Interviewer: What is the target?

Designer: A DUF1311 domain-containing protein from Bradyrhizobium, possibly just one domain of it. All structures and binding effects here are computed, not measured.

Interviewer: The target sequence is MLVLGTSAVRAQQSAEFDACMAKAEGVSTKMLDCGKAEIGKWDTRLNTAYQAVLASSKGEAHAQLLGEQRAWLKHHLSETHRLAADPNNGSVAFLDSQAFELKDIADRTLVLEKRAQGSR

The starting design, a 70-residue minibinder, is MELFELLPIRALNLPPYNVKVMAAKLIAEEASKEELREVIEKYREYAKKNPKLKPQIKEFIKIFEEAIKK

Where does it sit?

Designer: On a helical surface mixing greasy and charged side chains. The binder's N18 hydrogen-bonds to target D43 and N47, and its M22 lies against target L46, N47, Y50 and L73. Its L26 and E30 meet target R70, while loop residues reach target I39, K74 and H81. This design is our first template, the best so far, on which each candidate is built and against which it is judged.

Interviewer: Choose one label for binder substitutions P16→R and N18→S: beneficial, detrimental or neutral.

Designer: Predicted to be highly detrimental. The model cannot place this candidate reliably. In the template, P16 rests against target I39 and D43, and N18 bonds to D43 and N47. Serine may be too short, or arginine too bulky.

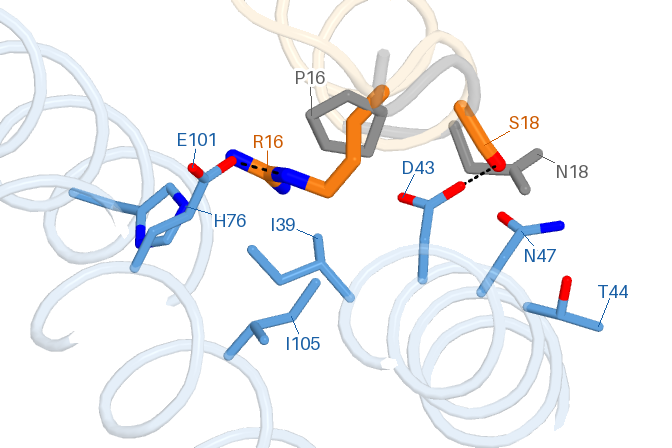
P16→R and N18→S near target I39, D43 and N47, with old side chains gray, new ones orange and target residues blue. Dashes in these pictures mark polar contacts in a single prediction; the discussion ignores those that don't recur across predictions.

Interviewer: Do P8→D and L26→F leave binding unchanged?

Designer: No, predicted binding goes up, and this becomes the template. Binder L26 reached only target R70, whereas phenylalanine also covers L66, Q69 and L73. Binder position 8 loses its contact with target H81, while binder L3 gains target L73 and K74. The broad ring plausibly buries more greasy surface, though neither substitution is tested alone.

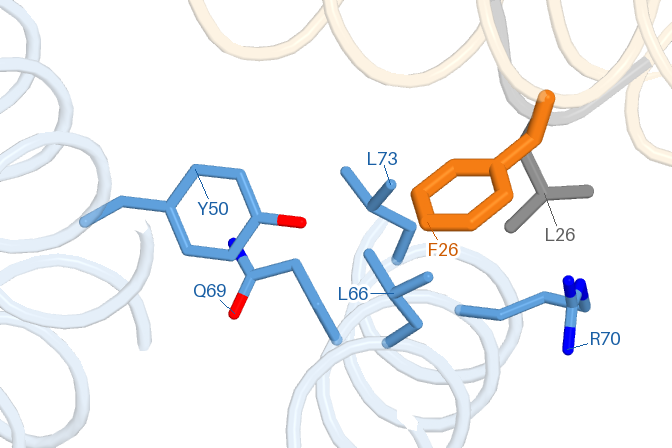
L26→F beside target L66, Q69, R70 and L73.

Interviewer: How would P16→D with F26→E change the interaction?

Designer: It is expected to weaken it. Glutamate forms a salt bridge with target R70 but gives up the ring's other contacts. Aspartate leaves target I39 and D43 and sits near target E101, whose matching negative charge probably repels it.

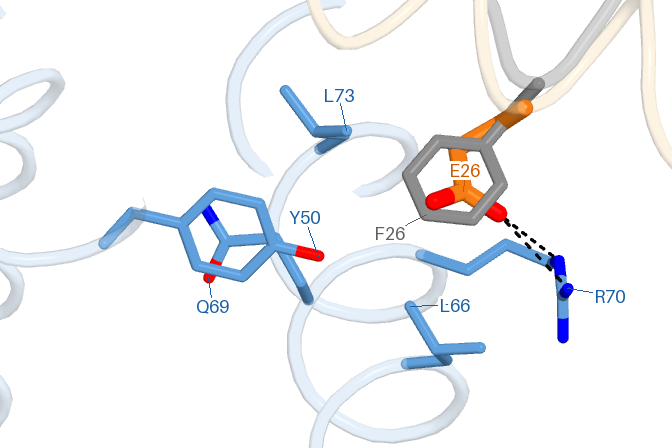
F26→E beside target L66, Q69, R70 and L73.

Interviewer: Tighter or looser after M1→A and E30→Q?

Designer: Much looser, by prediction. Binder position 1 loses a backbone hydrogen bond to target K74. Uncharged glutamine cannot keep E30's salt bridge to target R70 and lies against target L66 instead. The binder settles differently, suggesting that one or both links helped position it.

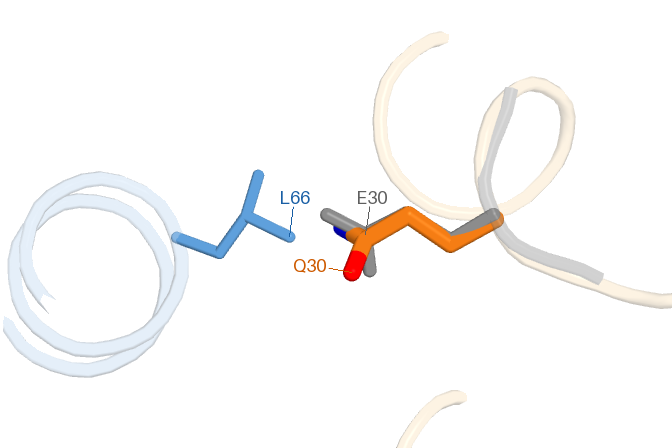
E30→Q near target L66, with the old binder laid onto the new pose.

Interviewer: Is the candidate with L12→F and P16→D predicted to be the better binder?

Designer: No, predicted far worse. Neither leucine nor phenylalanine at 12 keeps contact with the target. Aspartate at 16 exchanges target I39 and D43 for L32, and neighbouring binder Y17 loses its backbone hydrogen bond to D43. An acid may be unwelcome so near that acidic anchor.

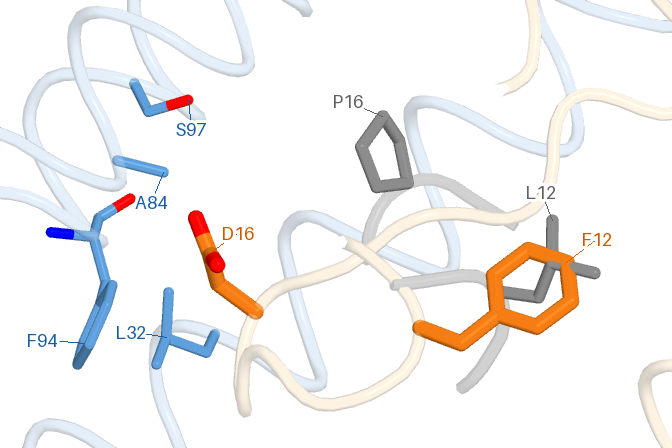
P16→D and L12→F with target L32, A84, F94 and S97, the old binder laid onto the new pose.

Interviewer: Which label fits P16→M with F26→Y?

Designer: Detrimental, the model says. Methionine keeps target I39 and trades D43 for H76 and E101. Tyrosine keeps target R70 and adds K74, but leaves L66, Q69 and L73, perhaps because its hydroxyl resists burial there. Binder L3 also comes away from the target.

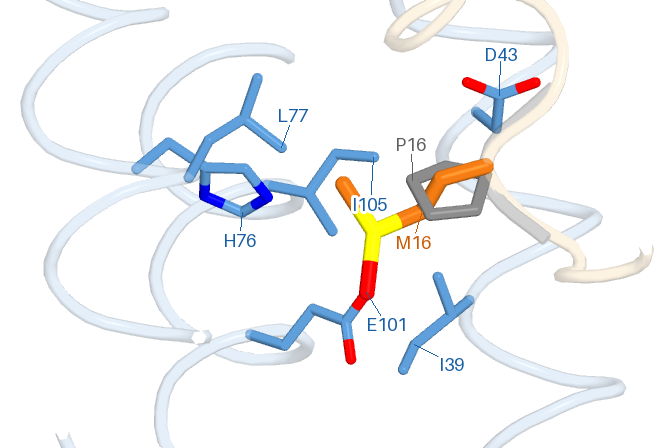
P16→M among target I39, D43, H76 and E101.

Interviewer: Is binding unchanged by R10→K and P16→G?

Designer: No, predicted binding rises sharply, and this becomes the template. Neither residue at binder position 10 holds a target contact, and glycine only grazes target I39, D43 and E101. The gains lie elsewhere: binder P15 reaches target I39 and E101, and binder D8 hydrogen-bonds to target H81. Glycine's small size and flexibility may let the loop settle, though lysine could contribute.

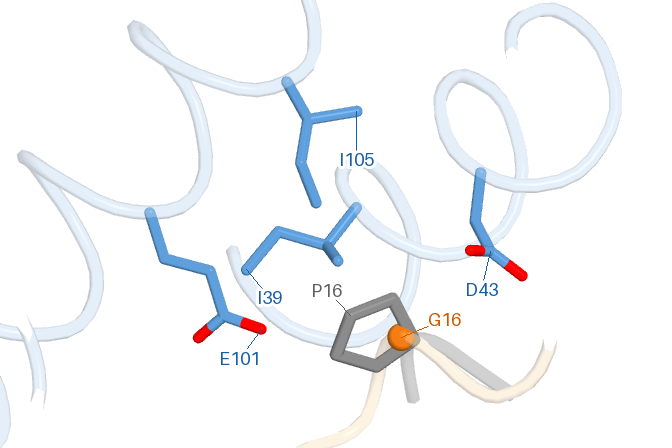
P16→G near target I39, D43 and E101.

Interviewer: What would L14→I and N18→Q do to the interaction?

Designer: Weaken it greatly, by prediction. Binder L14 skimmed target L77, T80 and E101; isoleucine rests against T80. Glutamine stays beside target D43 and N47 but loses asparagine's side-chain hydrogen bond to D43, possibly because it is too long. Binder L6 and D8 also lose their bonds to target H81.

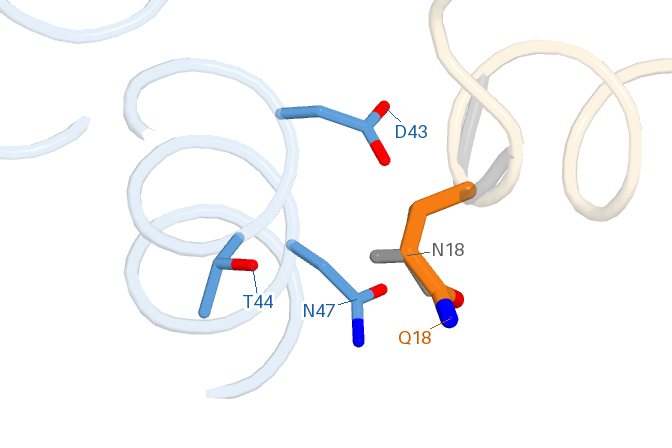
N18→Q beside target D43, T44 and N47.

Interviewer: Tighter or looser with L14→K and V19→R?

Designer: Far looser, as modelled. Lysine loses leucine's light contacts. Binder V19 nestled against target W72 and I105; arginine leaves W72 but forms salt bridges with target D43 and E101 and a hydrogen bond to H76. Meanwhile, the binder's bonds to target H81 disappear. Burying a long, charged side chain may cost more than its new partners repay.

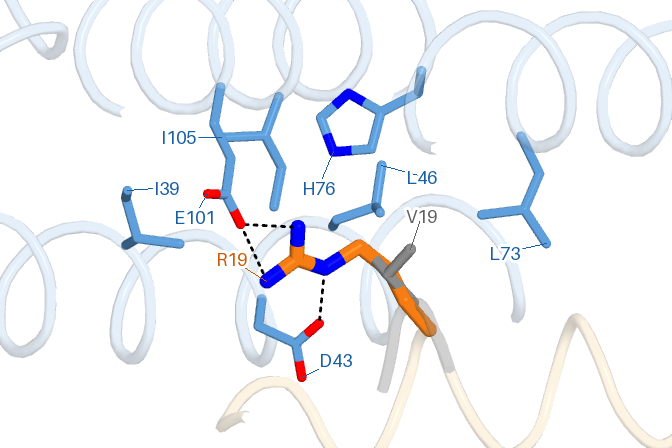
V19→R among target D43, H76, E101 and I105.

Interviewer: Do D8→Y and E30→R make a better predicted binder?

Designer: No, a much worse one. Tyrosine loses D8's hydrogen bond to target H81. Arginine replaces the acid paired with target R70 and instead pairs with target E101 as the binder moves. Repulsion between the arginines could explain that move.

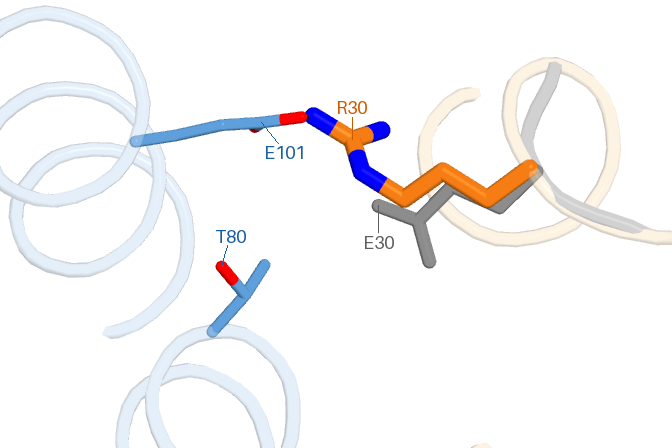
E30→R near target T80 and E101, with the old binder laid onto the new pose.

Interviewer: Beneficial, detrimental or neutral for G16→K with F26→V?

Designer: Strongly detrimental, by prediction. Where glycine made only light contact, lysine bonds to target H76 and E101, but binder P15 loses E101. Valine retains only target R70 from the ring's patch. Crowding at 16 and lost coverage at 26 may both matter.

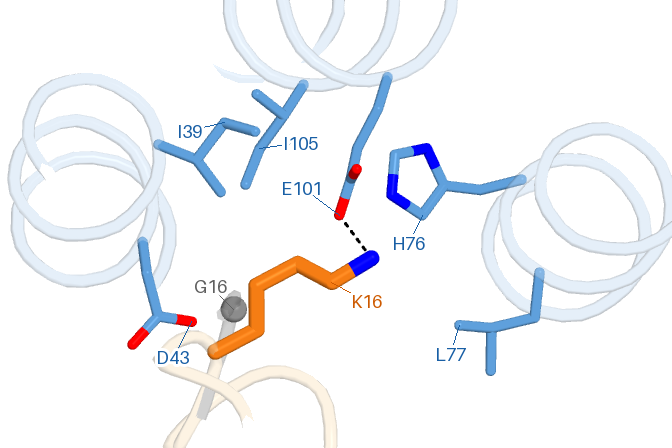
G16→K among target I39, H76 and E101.

Interviewer: Do L3→Y and V19→D leave binding as it is?

Designer: No, predicted binding falls steeply, and no dependable placement emerges. In the template, binder L3 lies against target L73 and K74. Aspartate at 19 would put a charge against greasy target W72 and I105, beside acidic D43. That looks costly, although tyrosine may share the blame.

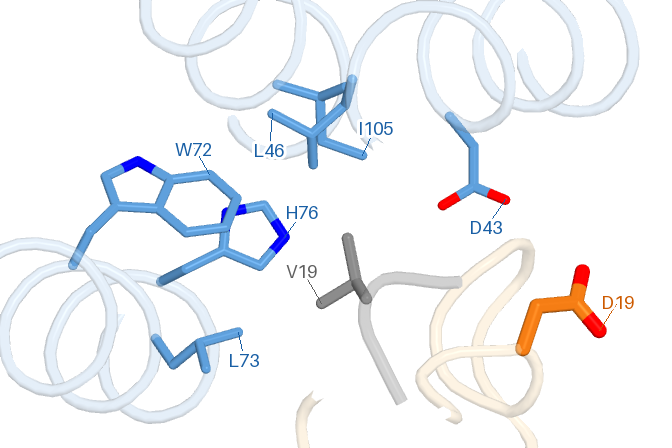
V19→D near target D43, W72 and I105, with the variant laid onto the earlier design's pose.

Interviewer: How would K10→A and F26→Y affect the interaction?

Designer: They are expected to weaken it considerably. Alanine brushes target L77, where lysine had no lasting contact. Tyrosine keeps only target R70, again abandoning L66, Q69 and L73, and the binder's bonds to target H81 go too. That patch seems to prefer a ring without a hydroxyl.

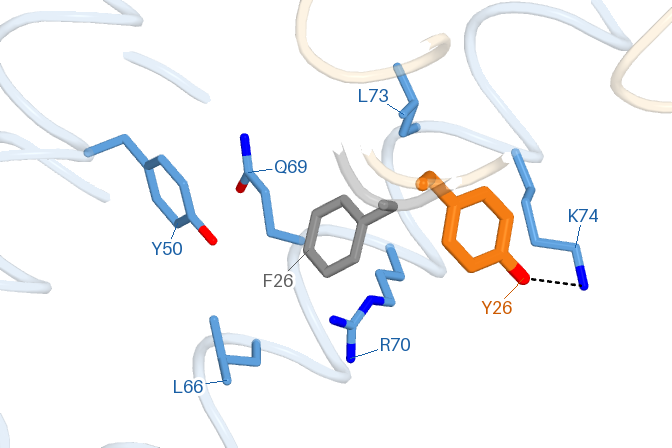
F26→Y beside target L66, Q69, R70 and L73.

Interviewer: Tighter or looser after L14→Y and M22→W?

Designer: Much looser in the model. Tryptophan keeps methionine's partners and adds target Q69 and W72, while tyrosine leaves leucine's partners for target A84 and F94. The binder repositions, taking its P15 off target K36 and I39. The extra bulk may not fit the original arrangement.

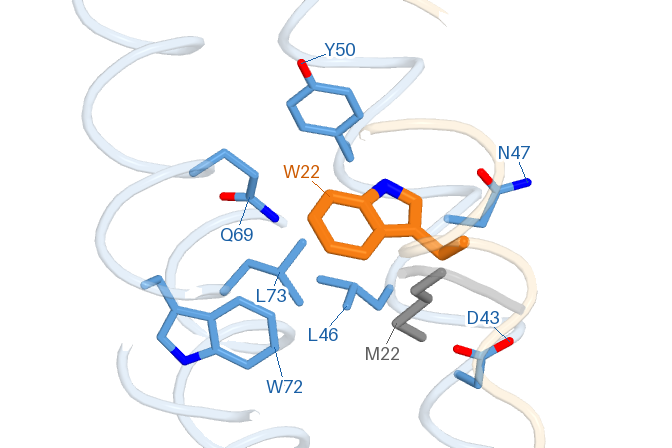
M22→W among target L46, Y50, W72 and L73, with the old binder laid onto the new pose.

Interviewer: Is the L6→F and L14→Y candidate predicted to bind better?

Designer: No, far worse. Phenylalanine keeps target L77 and S78 but loses L6's contact with K74 and its backbone hydrogen bond to H81. Tyrosine now leans on target T80, H81 and A84, and binder D8 loses H81 too. The rings may crowd this stretch.

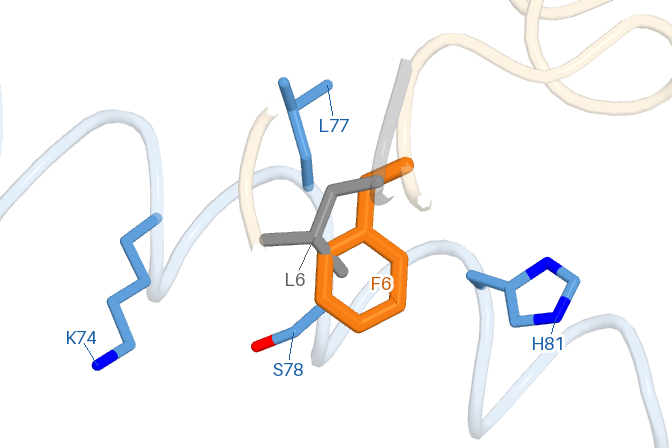
L6→F beside target K74, L77, S78 and H81.

Interviewer: Your label for M22→Q with F26→Y?

Designer: Predicted detrimental. Glutamine keeps target Y50 and L73 and hydrogen-bonds to Q69, but loses L46 and N47. Tyrosine again trades most of phenylalanine's patch for target K74. Both substitutions add polarity where greasy side chains seem better suited.

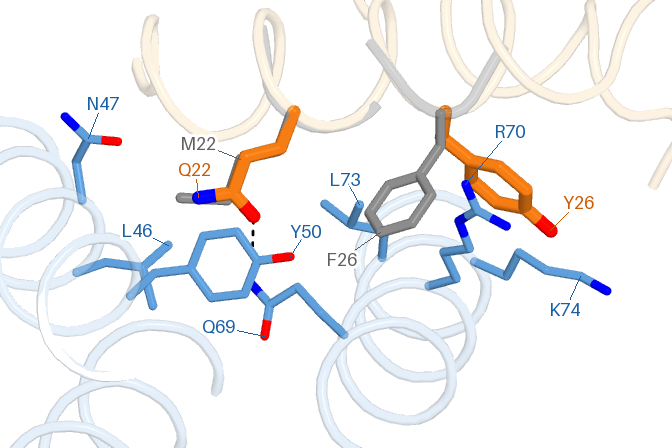
M22→Q and F26→Y near target L46, Y50, Q69, R70 and L73.

Interviewer: Is binding unchanged with L14→A and V19→Q?

Designer: No, predicted binding drops a long way. Alanine lies against target L77 and H81, leaving T80 and E101. Glutamine bonds to target D43 through its side chain, but valine's backbone bond and W72 contact are lost, and the binder sits differently. A longer, polar residue may fit this recess poorly.

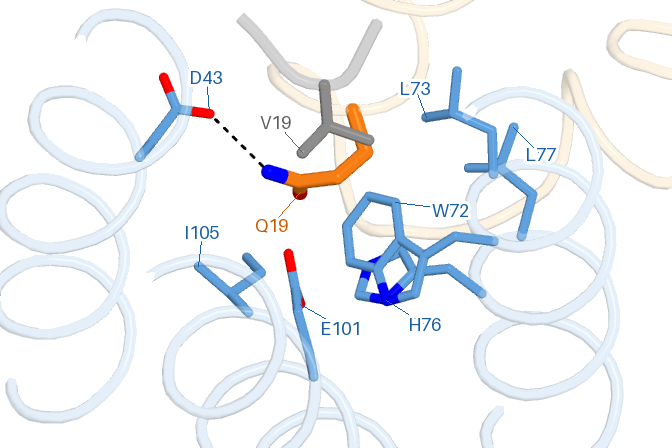
V19→Q among target D43, W72, H76 and I105.

Interviewer: Which design comes out best overall?

Designer: The one carrying P8→D, R10→K, P16→G and L26→F, predicted to bind far better than the start, with a confidently modelled interface.

Its sequence is MELFELLDIKALNLPGYNVKVMAAKFIAEEASKEELREVIEKYREYAKKNPKLKPQIKEFIKIFEEAIKK

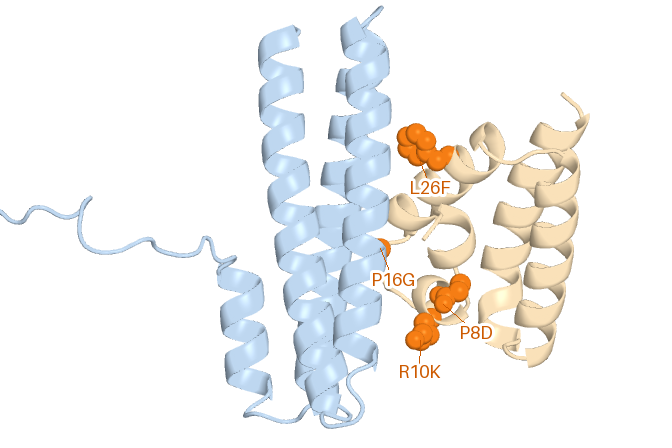
The final complex, with the target pale blue, the binder pale orange and side chains that differ from the start as orange spheres.

Interviewer: So what does this target want from a binder?

Designer: The predictions favor a helix whose first residues, Y17, N18 and V19, offer backbone hydrogen bonds to target D43, with asparagine's side chain adding to them. Along that helix, they favor compact, greasy V19 against target W72 and I105, flexible M22 against L46, Y50 and L73, an F26 ring across L66, Q69, R70 and L73, and acidic E30 paired with R70.

In the binder's loops, they favor leucines at 3 and 6 along the target's L73 to S78 stretch, D8 bonding to target H81, and glycine at 16 beside a P15 that touches target I39 and E101.

They disfavor large or charged residues at binder position 16, polar ones at 19, tyrosine at 26, losing the acid at 30, and replacing L14 despite its light contact. Because substitutions come in pairs, each preference is an inference. Still, a new salt bridge repeatedly fails to improve predicted binding when existing contacts are lost along the way.